Q: Here are two protein chains. What is the target?
Target sequence: MGIERERLLETMYELRELGFDRLTMVTAVDRGEYFVLVYRLKSRTLSAGLFVKTKVPRDETQVASVYEVWPAADWQEREVFDLFGIEFLGHPDLRRILLPEEWVGHPLRKDYSDPRVIRRPDYT
Starting binder: MSLLEMIRRFLSIFLRAAASGNMLPGIGPADDDEYDDDEDESYEEQVKKSFKSLMPFLARLIKRHQ

Folding the sequences together gives this model.
């Protein structure tokens, strides 16, 4: 499990070396038993964009931060942590950015049931 | 880096990702920000999409190199 997350970081370094020098999006989708993390990478030299999708088990919501590869990941990883509770290991300052610090839970999880929060529609 | 080495590296990345069962890349035009996340697709279907995205990109690299 930690080995697969280390392979993500190695792959991201390889993609940067191949010319994907910009990370423009980090987001997640809750699939029940797991989350899907989606990364958007772009390369001007290759005139190409690349999506990388990776699964994160619901019971082990930890993945390597890609901040060291693209510092632009800083705020987007914090947003995903805030909304989904996925921890990005190695991130320099992983704490809530959208929701107040006193907020309980992660509102984009399918099992979220806080009555103070309007649940987002499920898009399937 | 040579064109052949670049092709080899992209193929290697896509193959290793598919073998992991955990990660899948998809490559396309830089201005296409729409991603396909179909909950009903099997893993095999997702792998086929991943490699189907790679072939036009590699063809474009080869054509531009000529």
């Amino acid at each position: 499990m930690g080995i697969e997350r280390e392979r993500l970081l190695e792959t991201m370094y390889e993609l940067r070396e191949l010319g994907f020098d910009r990370l423009t999006m980090v987001t997640a989708v809750d699939r029940g038993e797991y989350f899907v993390l989606v990364y958007r990478l772009k390369s001007r030299t290759l005139s190409a964009g690349l999506f990388v999708k990776t699964k994160v088990p619901r019971d082990e919501t930890q993945v390597a931060s890609v901040y060291e590869v693209w510092p632009a990941a800083d705020w987007q990883e914090r947003e995903v942590f805030d909304l989904f509770g996925i921890e990005f290991l190695g991130h320099p300052d992983l704490r809530r950015i959208l929701l107040p610090e006193e907020w309980v839970g992660h509102p984009l999880r399918k099992d979220y049931s806080d009555p103070r929060v309007i649940r987002r529609p499920d898009y399937t | 880096m040579s064109l052949l080495e670049m092709i080899r590296r992209f193929l290697s990345i896509f193959l290793r990702a598919a073998a992991s069962g955990n990660m899948l890349p998809g490559i396309g035009p830089a201005d296409d920000d729409e991603y396909d996340d179909d909950e009903d697709e099997s893993y095999e279907e997702q792998v086929k999409k991943s490699f189907k995205s790679l072939m036009p990109f590699l063809a474009r690299l080869i054509k531009r190199h000529q």

A: It is a chain, possibly a single domain, of NADH-quinone oxidoreductase from the Terrabacteria group, an enzyme that passes electrons from NADH to a quinone. The binder is a 66-residue minibinder. Structures and binding outcomes alike are computed, not measured, so experiments may tell a different story.

Q: What does the binding site look like?

A: The target offers helices carrying acids (Glu14, Glu17) beside leucines (Leu8, Leu15, Leu18), and strands that mix a greasy patch (Ala48, Leu50, Phe51, Val52) with basic residues (Arg40, Lys42, Lys53, Lys55). In the starting model, binder helix 1 lies on the target's helices, and Arg9 and Arg16 pair with Glu17 and Glu14. Binder residues 22 to 28 run along the target strand through backbone hydrogen bonds. An acidic binder loop faces Arg31, Arg40 and Lys42, while Phe57 on helix 2 covers Leu46 and Ala48.

Q: Start with binder loop residue Asp32, whose backbone hydrogen-bonds to target Arg40. Assume Asp32→Asn were introduced. Is binding to the target predicted to drop?

A: No, it's predicted to stay about level, and the starting design remains the incumbent. Asn32 keeps the backbone hydrogen bond to Arg40. That bond doesn't use the side chain, which may be why losing the charge matters little.

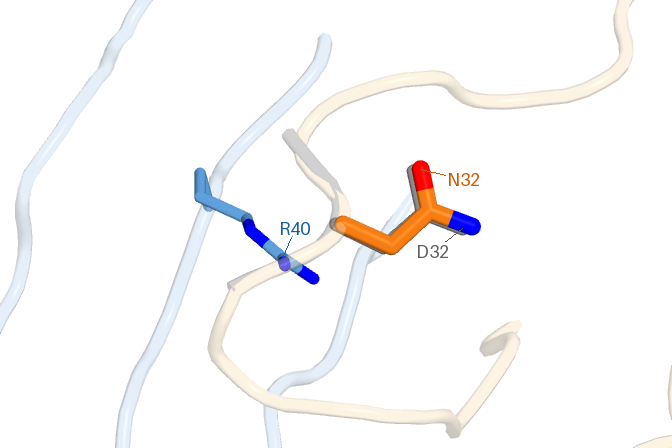
Asp32→Asn near the target's Arg40, with the old side chain gray, the new one orange and the target's residues blue. The close-ups each come from a single predicted structure, whose polar contacts are dashed; some don't hold up in repeat predictions, and the text doesn't count them.

Q: Gly26 sits mid-strand in the binder, paired backbone to backbone with target Phe51. Up, down, or flat: predicted binding after Gly26→Ala?

A: Flat, so the incumbent stays. Ala26 keeps the pairing with Phe51, and the added methyl group is probably small enough to fit without disturbing it.

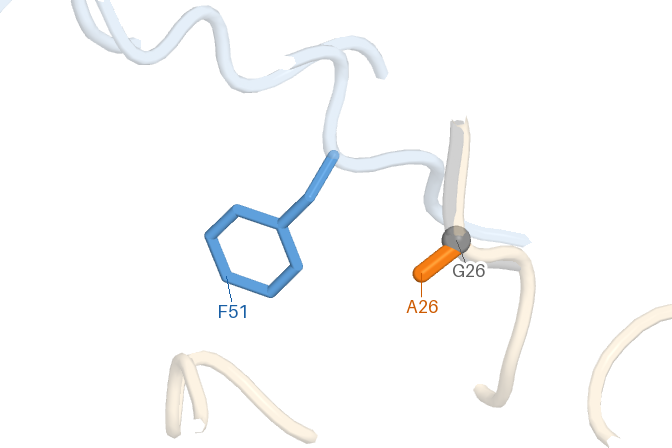
Gly26→Ala beside the target's Phe51.

Q: Next, Arg9→Lys + Leu24→Lys + Tyr43→Ile. Arg9 pairs with target Glu17, Leu24 pairs through its backbone with target Lys53, and Tyr43 on helix 2 has no steady contact. Is binding impaired by this variant?

A: Yes, severely, by prediction, and the incumbent stays. The model no longer places the binder reliably, so no contacts can be compared. Lys24 would bring positive charge towards the target's Lys53, a plausible problem, but the three mutations can't be separated.

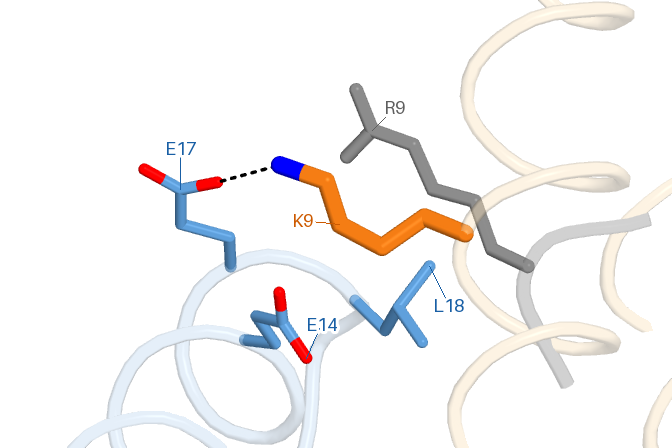
Arg9→Lys near the target's Glu14, Glu17 and Leu18.

Q: Consider Pro25→Leu + Gly26→Ser + Asp36→Glu. Pro25 only grazes target Leu50, Phe51 and Val52, and Asp36 in the loop has a backbone hydrogen bond to Lys53. With these in place, would the binder hold the target more firmly?

A: Yes, more firmly, by prediction, and this variant becomes the incumbent. Leu25 now rests on target Leu15 and Leu50, and binder Phe14 also reaches Leu50. Ser26 keeps its pairing with Phe51, while Glu36 loses the bond to Lys53 and Met6 loses Leu46. The extra greasy contact probably helps, though the mutations came together.

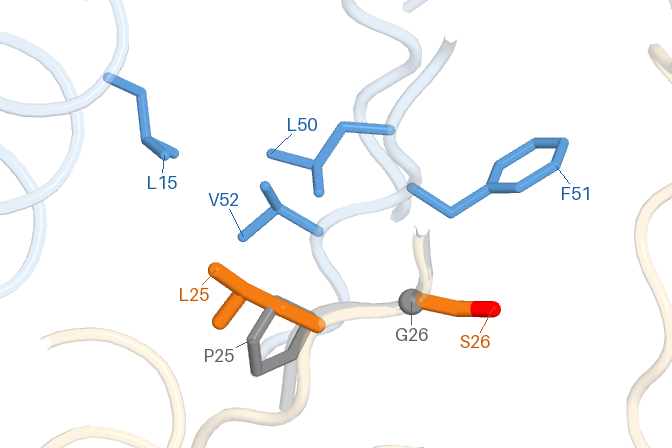
Pro25→Leu and Gly26→Ser near the target's Leu15, Leu50, Phe51 and Val52.

Q: Tell me whether the Asp32→Pro + Asp33→Glu + Gln46→Phe variant gains or loses affinity. Asp33 bridges target Arg40 and Lys42, and Gln46 on helix 2 grazes Lys53.

A: It's predicted to lose a great deal, so the incumbent stays. Pro32 gives up the backbone bond to Arg40, and Glu33 keeps its charge but loses both salt bridges. Phe46 does settle on Lys53. Weaker charge pairing in the loop may explain much of the loss, but no single mutation can be blamed.

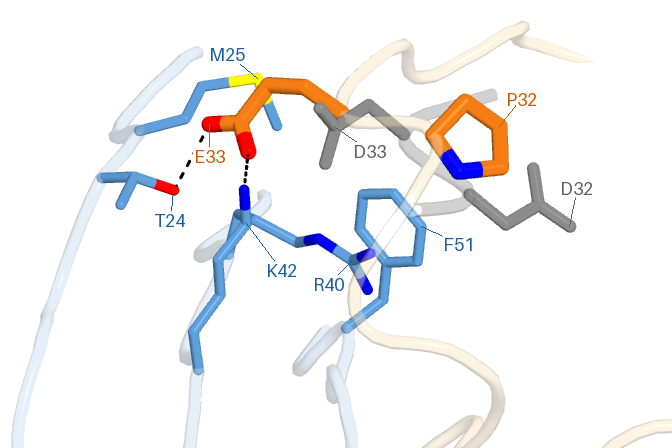
Asp32→Pro and Asp33→Glu near the target's Thr24, Met25, Arg40, Lys42 and Phe51.

Q: Does Leu25→Ile + Ile27→Ala + Gly28→Leu improve binding? All three lie on the binder strand, where Ile27 covers target Ala48 and Leu50 and Gly28 pairs with Gly49.

A: No, it's predicted to make binding much worse, and the incumbent stays. Ile25 swaps Leu15 for Val52, and Ala27 merely skims Gly49 and Leu50. Leu28 keeps the backbone pairing and adds contact with Phe51. The smaller side chain at 27 probably leaves the greasy patch less well covered, but the shares are unknown.

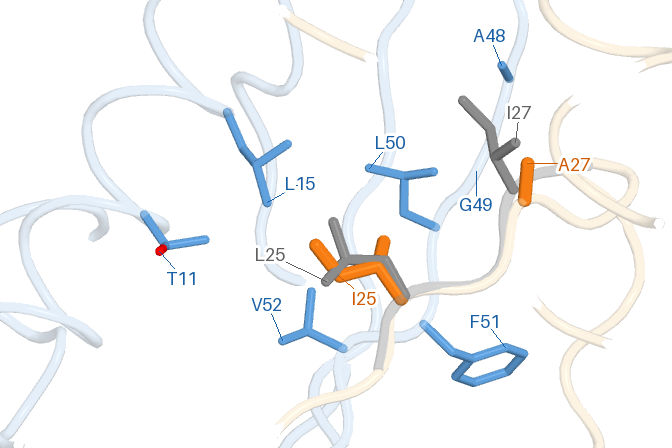
Leu25→Ile and Ile27→Ala near target residues including Leu15, Ala48, Leu50 and Val52.

Q: Assume Met23→Ile + Ala30→Glu + Tyr35→Met were introduced. Met23 touches target Leu8, Thr11 and Val52; Ala30 lies against Ala48; Tyr35 covers Val38, Phe51 and Lys53. Is binding predicted to drop?

A: No, it's predicted to hold about level, and the incumbent stays. Glu30 gains a salt bridge with target Arg22, but Ile23 loses Thr11 and Val52, Met35 loses Lys53, and Leu25 comes away from Leu15 and Leu50. Gains and losses may roughly cancel.

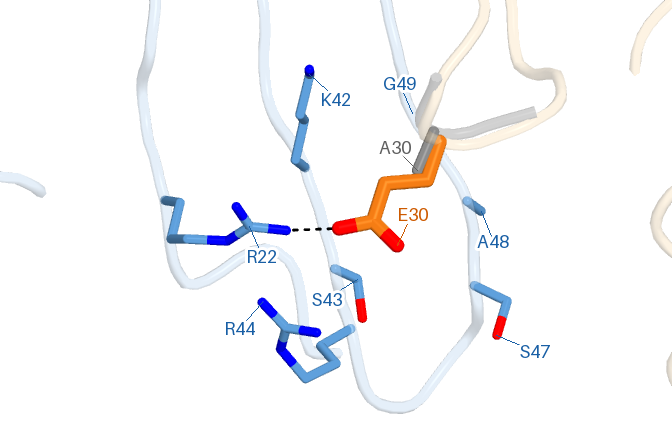
Ala30→Glu near target residues including Arg22, Lys42, Ser47 and Ala48.

Q: Up, down, or flat: predicted binding after Phe14→Met + Ile27→Leu + Arg64→Gln? Phe14 on helix 1 touches target Leu50, and Arg64 on helix 2 grazes Leu46 and Ser47.

A: Down, by a large margin, so the incumbent stays. Met14 and Gln64 have no steady contact, Leu27 keeps Leu50 but loses Ala48, and binder Phe10 leaves Leu46. Reduced greasy contact is a likely reason, shared among the mutations in unknown proportion.

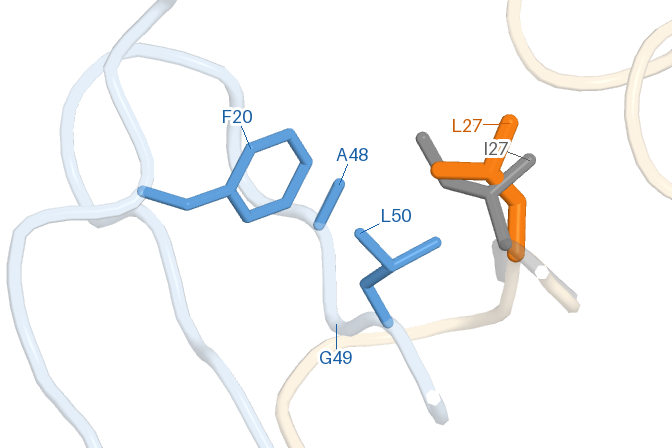
Ile27→Leu near the target's Phe20, Ala48, Gly49 and Leu50.

Q: Is binding impaired by Ala30→Val alone, at the loop position whose backbone bonds to target Arg40 and Lys42?

A: No, it's predicted to be preserved, and the incumbent stays. Val30 keeps both backbone bonds and the contact with Ala48, adding Lys42 and Ser47. The contacts don't show why that extra reach brings no gain.

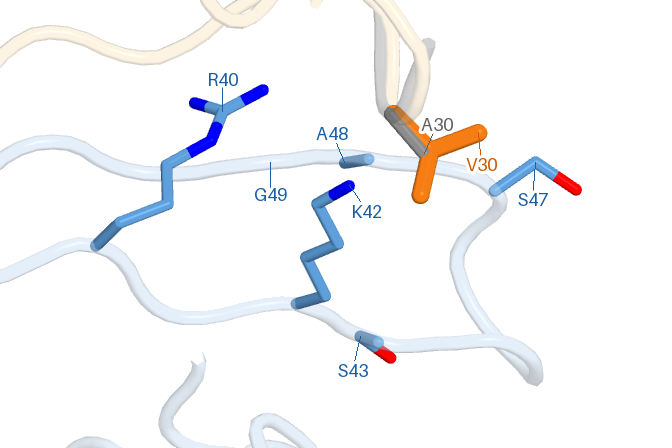
Ala30→Val near target residues including Arg40, Lys42, Ser47 and Ala48.

Q: Met6, on helix 1, only brushes target Leu46. With Met6→Trp, would the binder hold on more firmly?

A: No, about as firmly as before, by prediction, and the incumbent stays. Trp6 covers Leu18 and Leu46, and its side chain hydrogen-bonds to the backbone of Leu18. Meanwhile binder Phe10 and Phe57 both lose Leu46, so the large ring may simply be replacing contacts its neighbours already made.

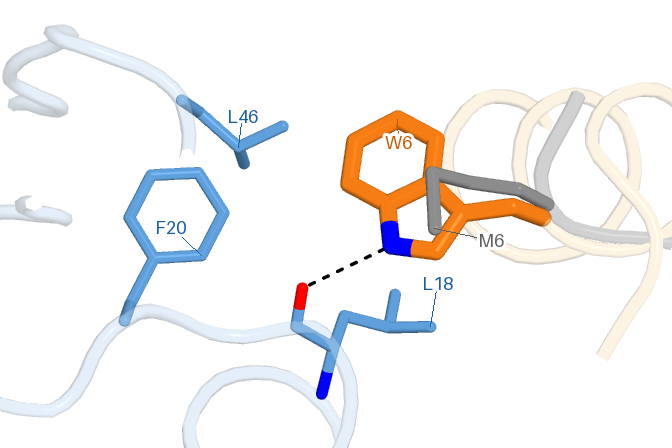
Met6→Trp near the target's Leu18, Phe20 and Leu46.

Q: Tell me whether Leu25→Phe + Gly28→Glu + Gln46→Leu gains or loses affinity.

A: It's predicted to lose affinity, plainly, so the incumbent stays. Phe25 gains target Thr11 and Val52 but gives up Leu50, which binder Phe14 also leaves. Glu28 keeps its backbone pairing, yet Pro29 and Ala30 lose their backbone bonds to Arg40. Leu46 has no steady contact. The weakened hold on Leu50 may contribute, but the mutations can't be ranked.

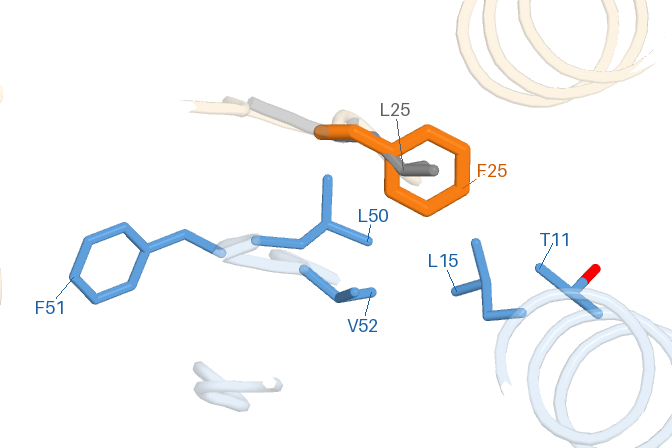
Leu25→Phe near the target's Thr11, Leu15, Leu50, Phe51 and Val52.

Q: Does Phe14→Leu + Arg16→Asn + Gly28→Val improve binding? Arg16 pairs with target Glu14.

A: No, it's predicted to be far worse, and the incumbent stays. Leu14 no longer reaches Leu50, and uncharged Asn16 can't form the salt bridge with Glu14, a likely part of the cost. Val28 keeps its pairing and touches Gly49 and Phe51, but nearby backbone bonds to Arg40 and Lys42 disappear.

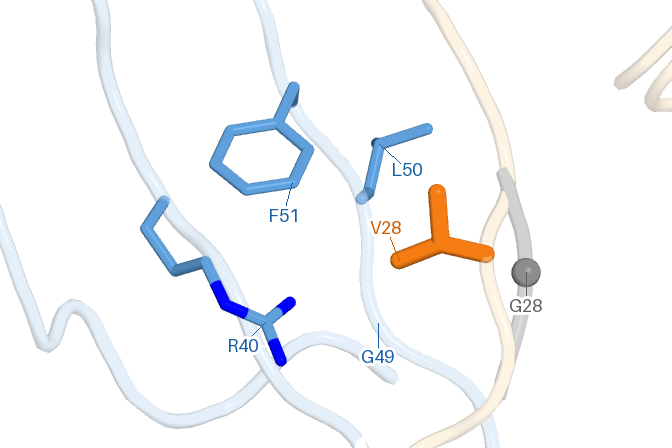
Gly28→Val near the target's Arg40, Gly49, Leu50 and Phe51.

Q: Ser42 lies in the loop before helix 2, without steady target contact. Assume Ser42→Pro were introduced. Is binding predicted to drop?

A: No, it's predicted to rise, and this variant becomes the incumbent. Pro42 doesn't touch the target either. Nearby, though, Asp38 forms a salt bridge with Lys53, and Glu39 hydrogen-bonds to Tyr34 and reaches Val36, while losing its salt bridge with Arg31. Proline is a rigid residue, so it may steady the loop in a useful shape.

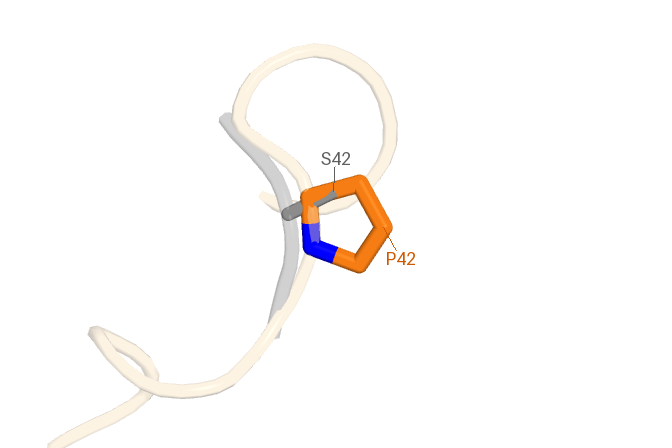
Ser42→Pro, with no target residue close enough to be drawn.

Q: Up, down, or flat: predicted binding after Glu34→Pro + Phe57→Ile + Arg64→Lys? Glu34 grazes target Phe51, and Phe57 covers Leu46 and Ala48.

A: Down, and heavily, so the incumbent stays. Ile57 loses both of its target contacts, probably because it is smaller than phenylalanine. Pro34 still grazes Phe51, Lys64 grazes Thr45, and Gln46 loses a hydrogen bond to Lys53. The mutations' separate effects are unknown.

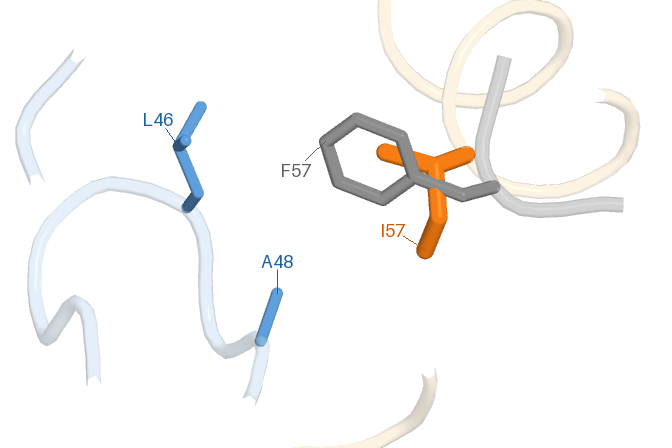
Phe57→Ile near the target's Leu46 and Ala48.

Q: Is binding impaired by Gly21→Val + Leu24→Tyr + Arg60→Lys? Gly21 grazes target Lys55, and the side chain of Arg60 hydrogen-bonds to the backbone of Leu46 and Ser47.

A: Yes, badly, by prediction, and the incumbent stays. Tyr24 keeps its contacts with Lys53, but Lys60 loses both hydrogen bonds and Val21 touches nothing steadily. Leu25 also shifts from Leu15 and Leu50 to Val52. Losing Arg60's bonds may matter, though this variant can't isolate it.

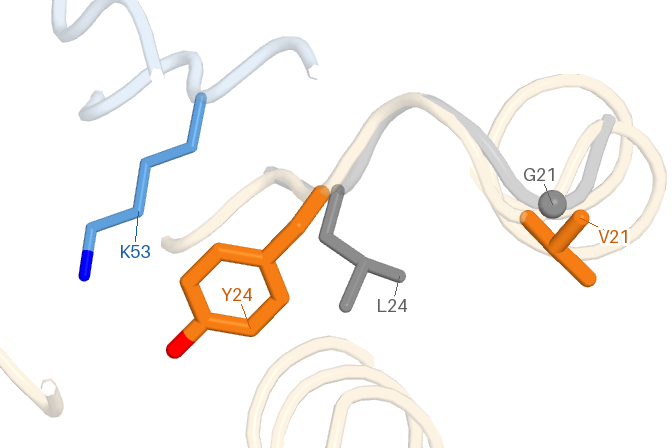
Gly21→Val and Leu24→Tyr near the target's Lys53.

Q: With Phe14→Val + Ile27→His + Tyr35→Leu, would the binder hold on more firmly?

A: No, much less firmly, by prediction, and the incumbent stays. Val14 loses target Leu50, and Leu35 keeps Phe51 but loses Val38. His27 stays on Ala48 and hydrogen-bonds to the backbone of Gly49, yet leaves Leu50. A polar ring probably suits that greasy spot less well, although all three mutations may contribute.

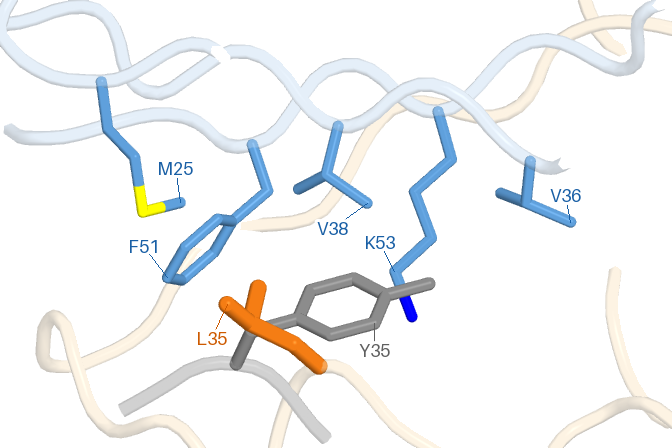
Tyr35→Leu near target residues including Val36, Val38, Phe51 and Lys53.

Q: Tell me whether Gln46→Trp alone gains or loses affinity. Gln46 now hydrogen-bonds to target Lys53.

A: It's predicted to lose affinity, by a large margin, so the incumbent stays. Trp46 covers Val36, Lys53 and Lys55, but the hydrogen bond goes. Phe14 also leaves Leu50, and Leu25 leaves Leu15. The bulky ring may be displacing better-placed neighbours.

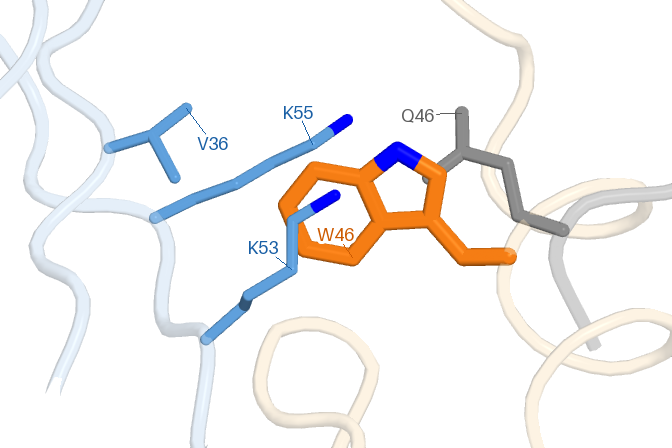
Gln46→Trp near the target's Val36, Lys53 and Lys55.

Q: Does Leu24→Met + Ile27→Arg + Glu39→Phe improve binding? Glu39 now bridges target Lys53 and hydrogen-bonds to Tyr34.

A: No, it's predicted to be far worse, and the incumbent stays. The binder's placement becomes too uncertain to read contacts from. Arg27 would put charge on a greasy patch and Phe39 would remove a charge that pairs with Lys53; either could hurt.

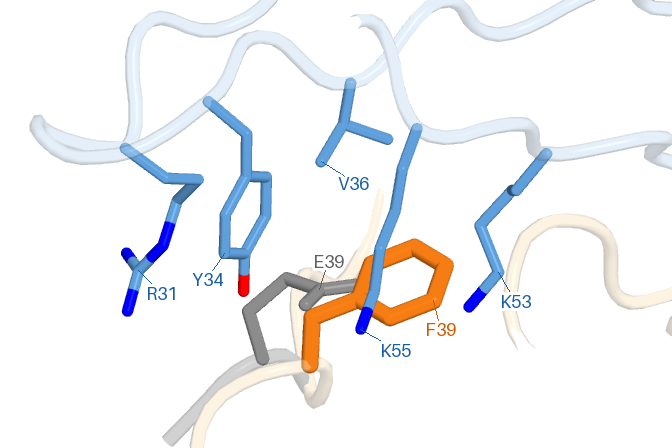
Glu39→Phe near the target's Arg31, Tyr34, Val36, Lys53 and Lys55.

Q: Finally for Gly21, take Gly21→Arg alone. Is predicted binding up, down, or flat?

A: Flat, so the incumbent stays. Arg21 still only grazes target Lys55. Asn22 gains a side-chain hydrogen bond to Thr54 and Leu25 touches Val52, but the contacts don't explain why neither helps.

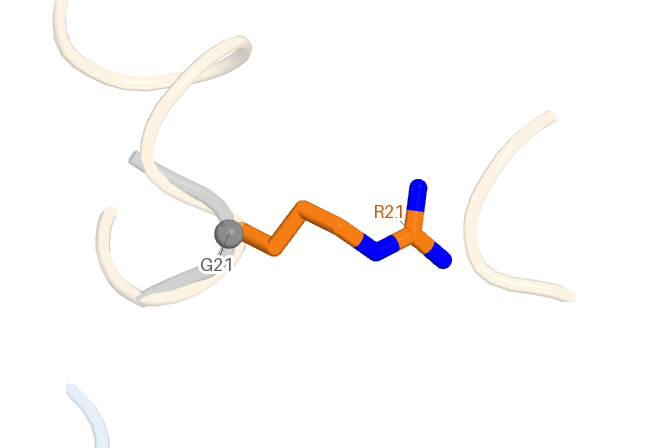
Gly21→Arg, with no target residue close enough to be drawn.

Q: Which design is best overall?

A: The incumbent carrying Pro25→Leu + Gly26→Ser + Asp36→Glu + Ser42→Pro. It is predicted to bind far better than the starting design.
Final binder: MSLLEMIRRFLSIFLRAAASGNMLLSIGPADDDEYEDDEDEPYEEQVKKSFKSLMPFLARLIKRHQ

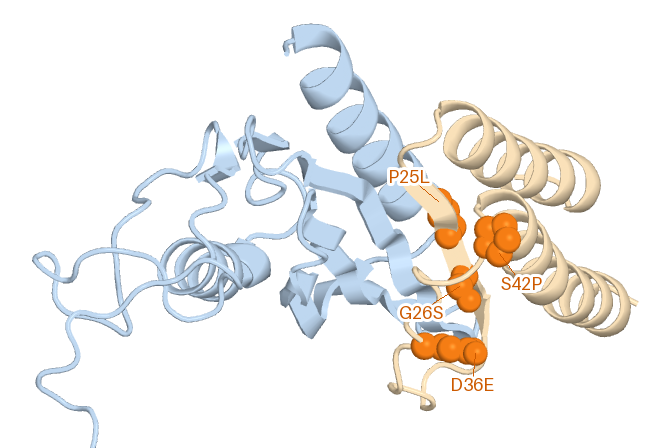
The whole final complex, target pale blue and binder pale orange, with side chains that differ from the start as orange spheres.

Q: What, then, does this target want from a binder?

A: The predictions favor greasy side chains over the target's Leu15, Leu46, Ala48 and Leu50: leucine at 25, isoleucine at 27, and phenylalanine at 14 and 57. Every replacement tried at 14, 27 and 57 came with a large predicted loss, but always alongside other mutations, so each position's share is unsettled.

Charge should complement the target. Arginines at 9 and 16 face Glu17 and Glu14, while acids at 33 and 37 to 40 face Arg31, Arg40, Lys42 and Lys53. Backbone pairing along residues 22 to 28 needs preserving, but isn't enough: variants at 28 kept it and still fared worse, again in combinations.

Some positions look tolerant. Asparagine at 32, alanine at 26 (tested in the starting design), valine at 30, tryptophan at 6 and arginine at 21 each left predicted binding about level. The clearest warning is tryptophan at 46, which alone brought a large predicted loss; glutamine there can bond to Lys53. And Pro42 shows that a residue can help without touching the target, perhaps by steadying the loop that does.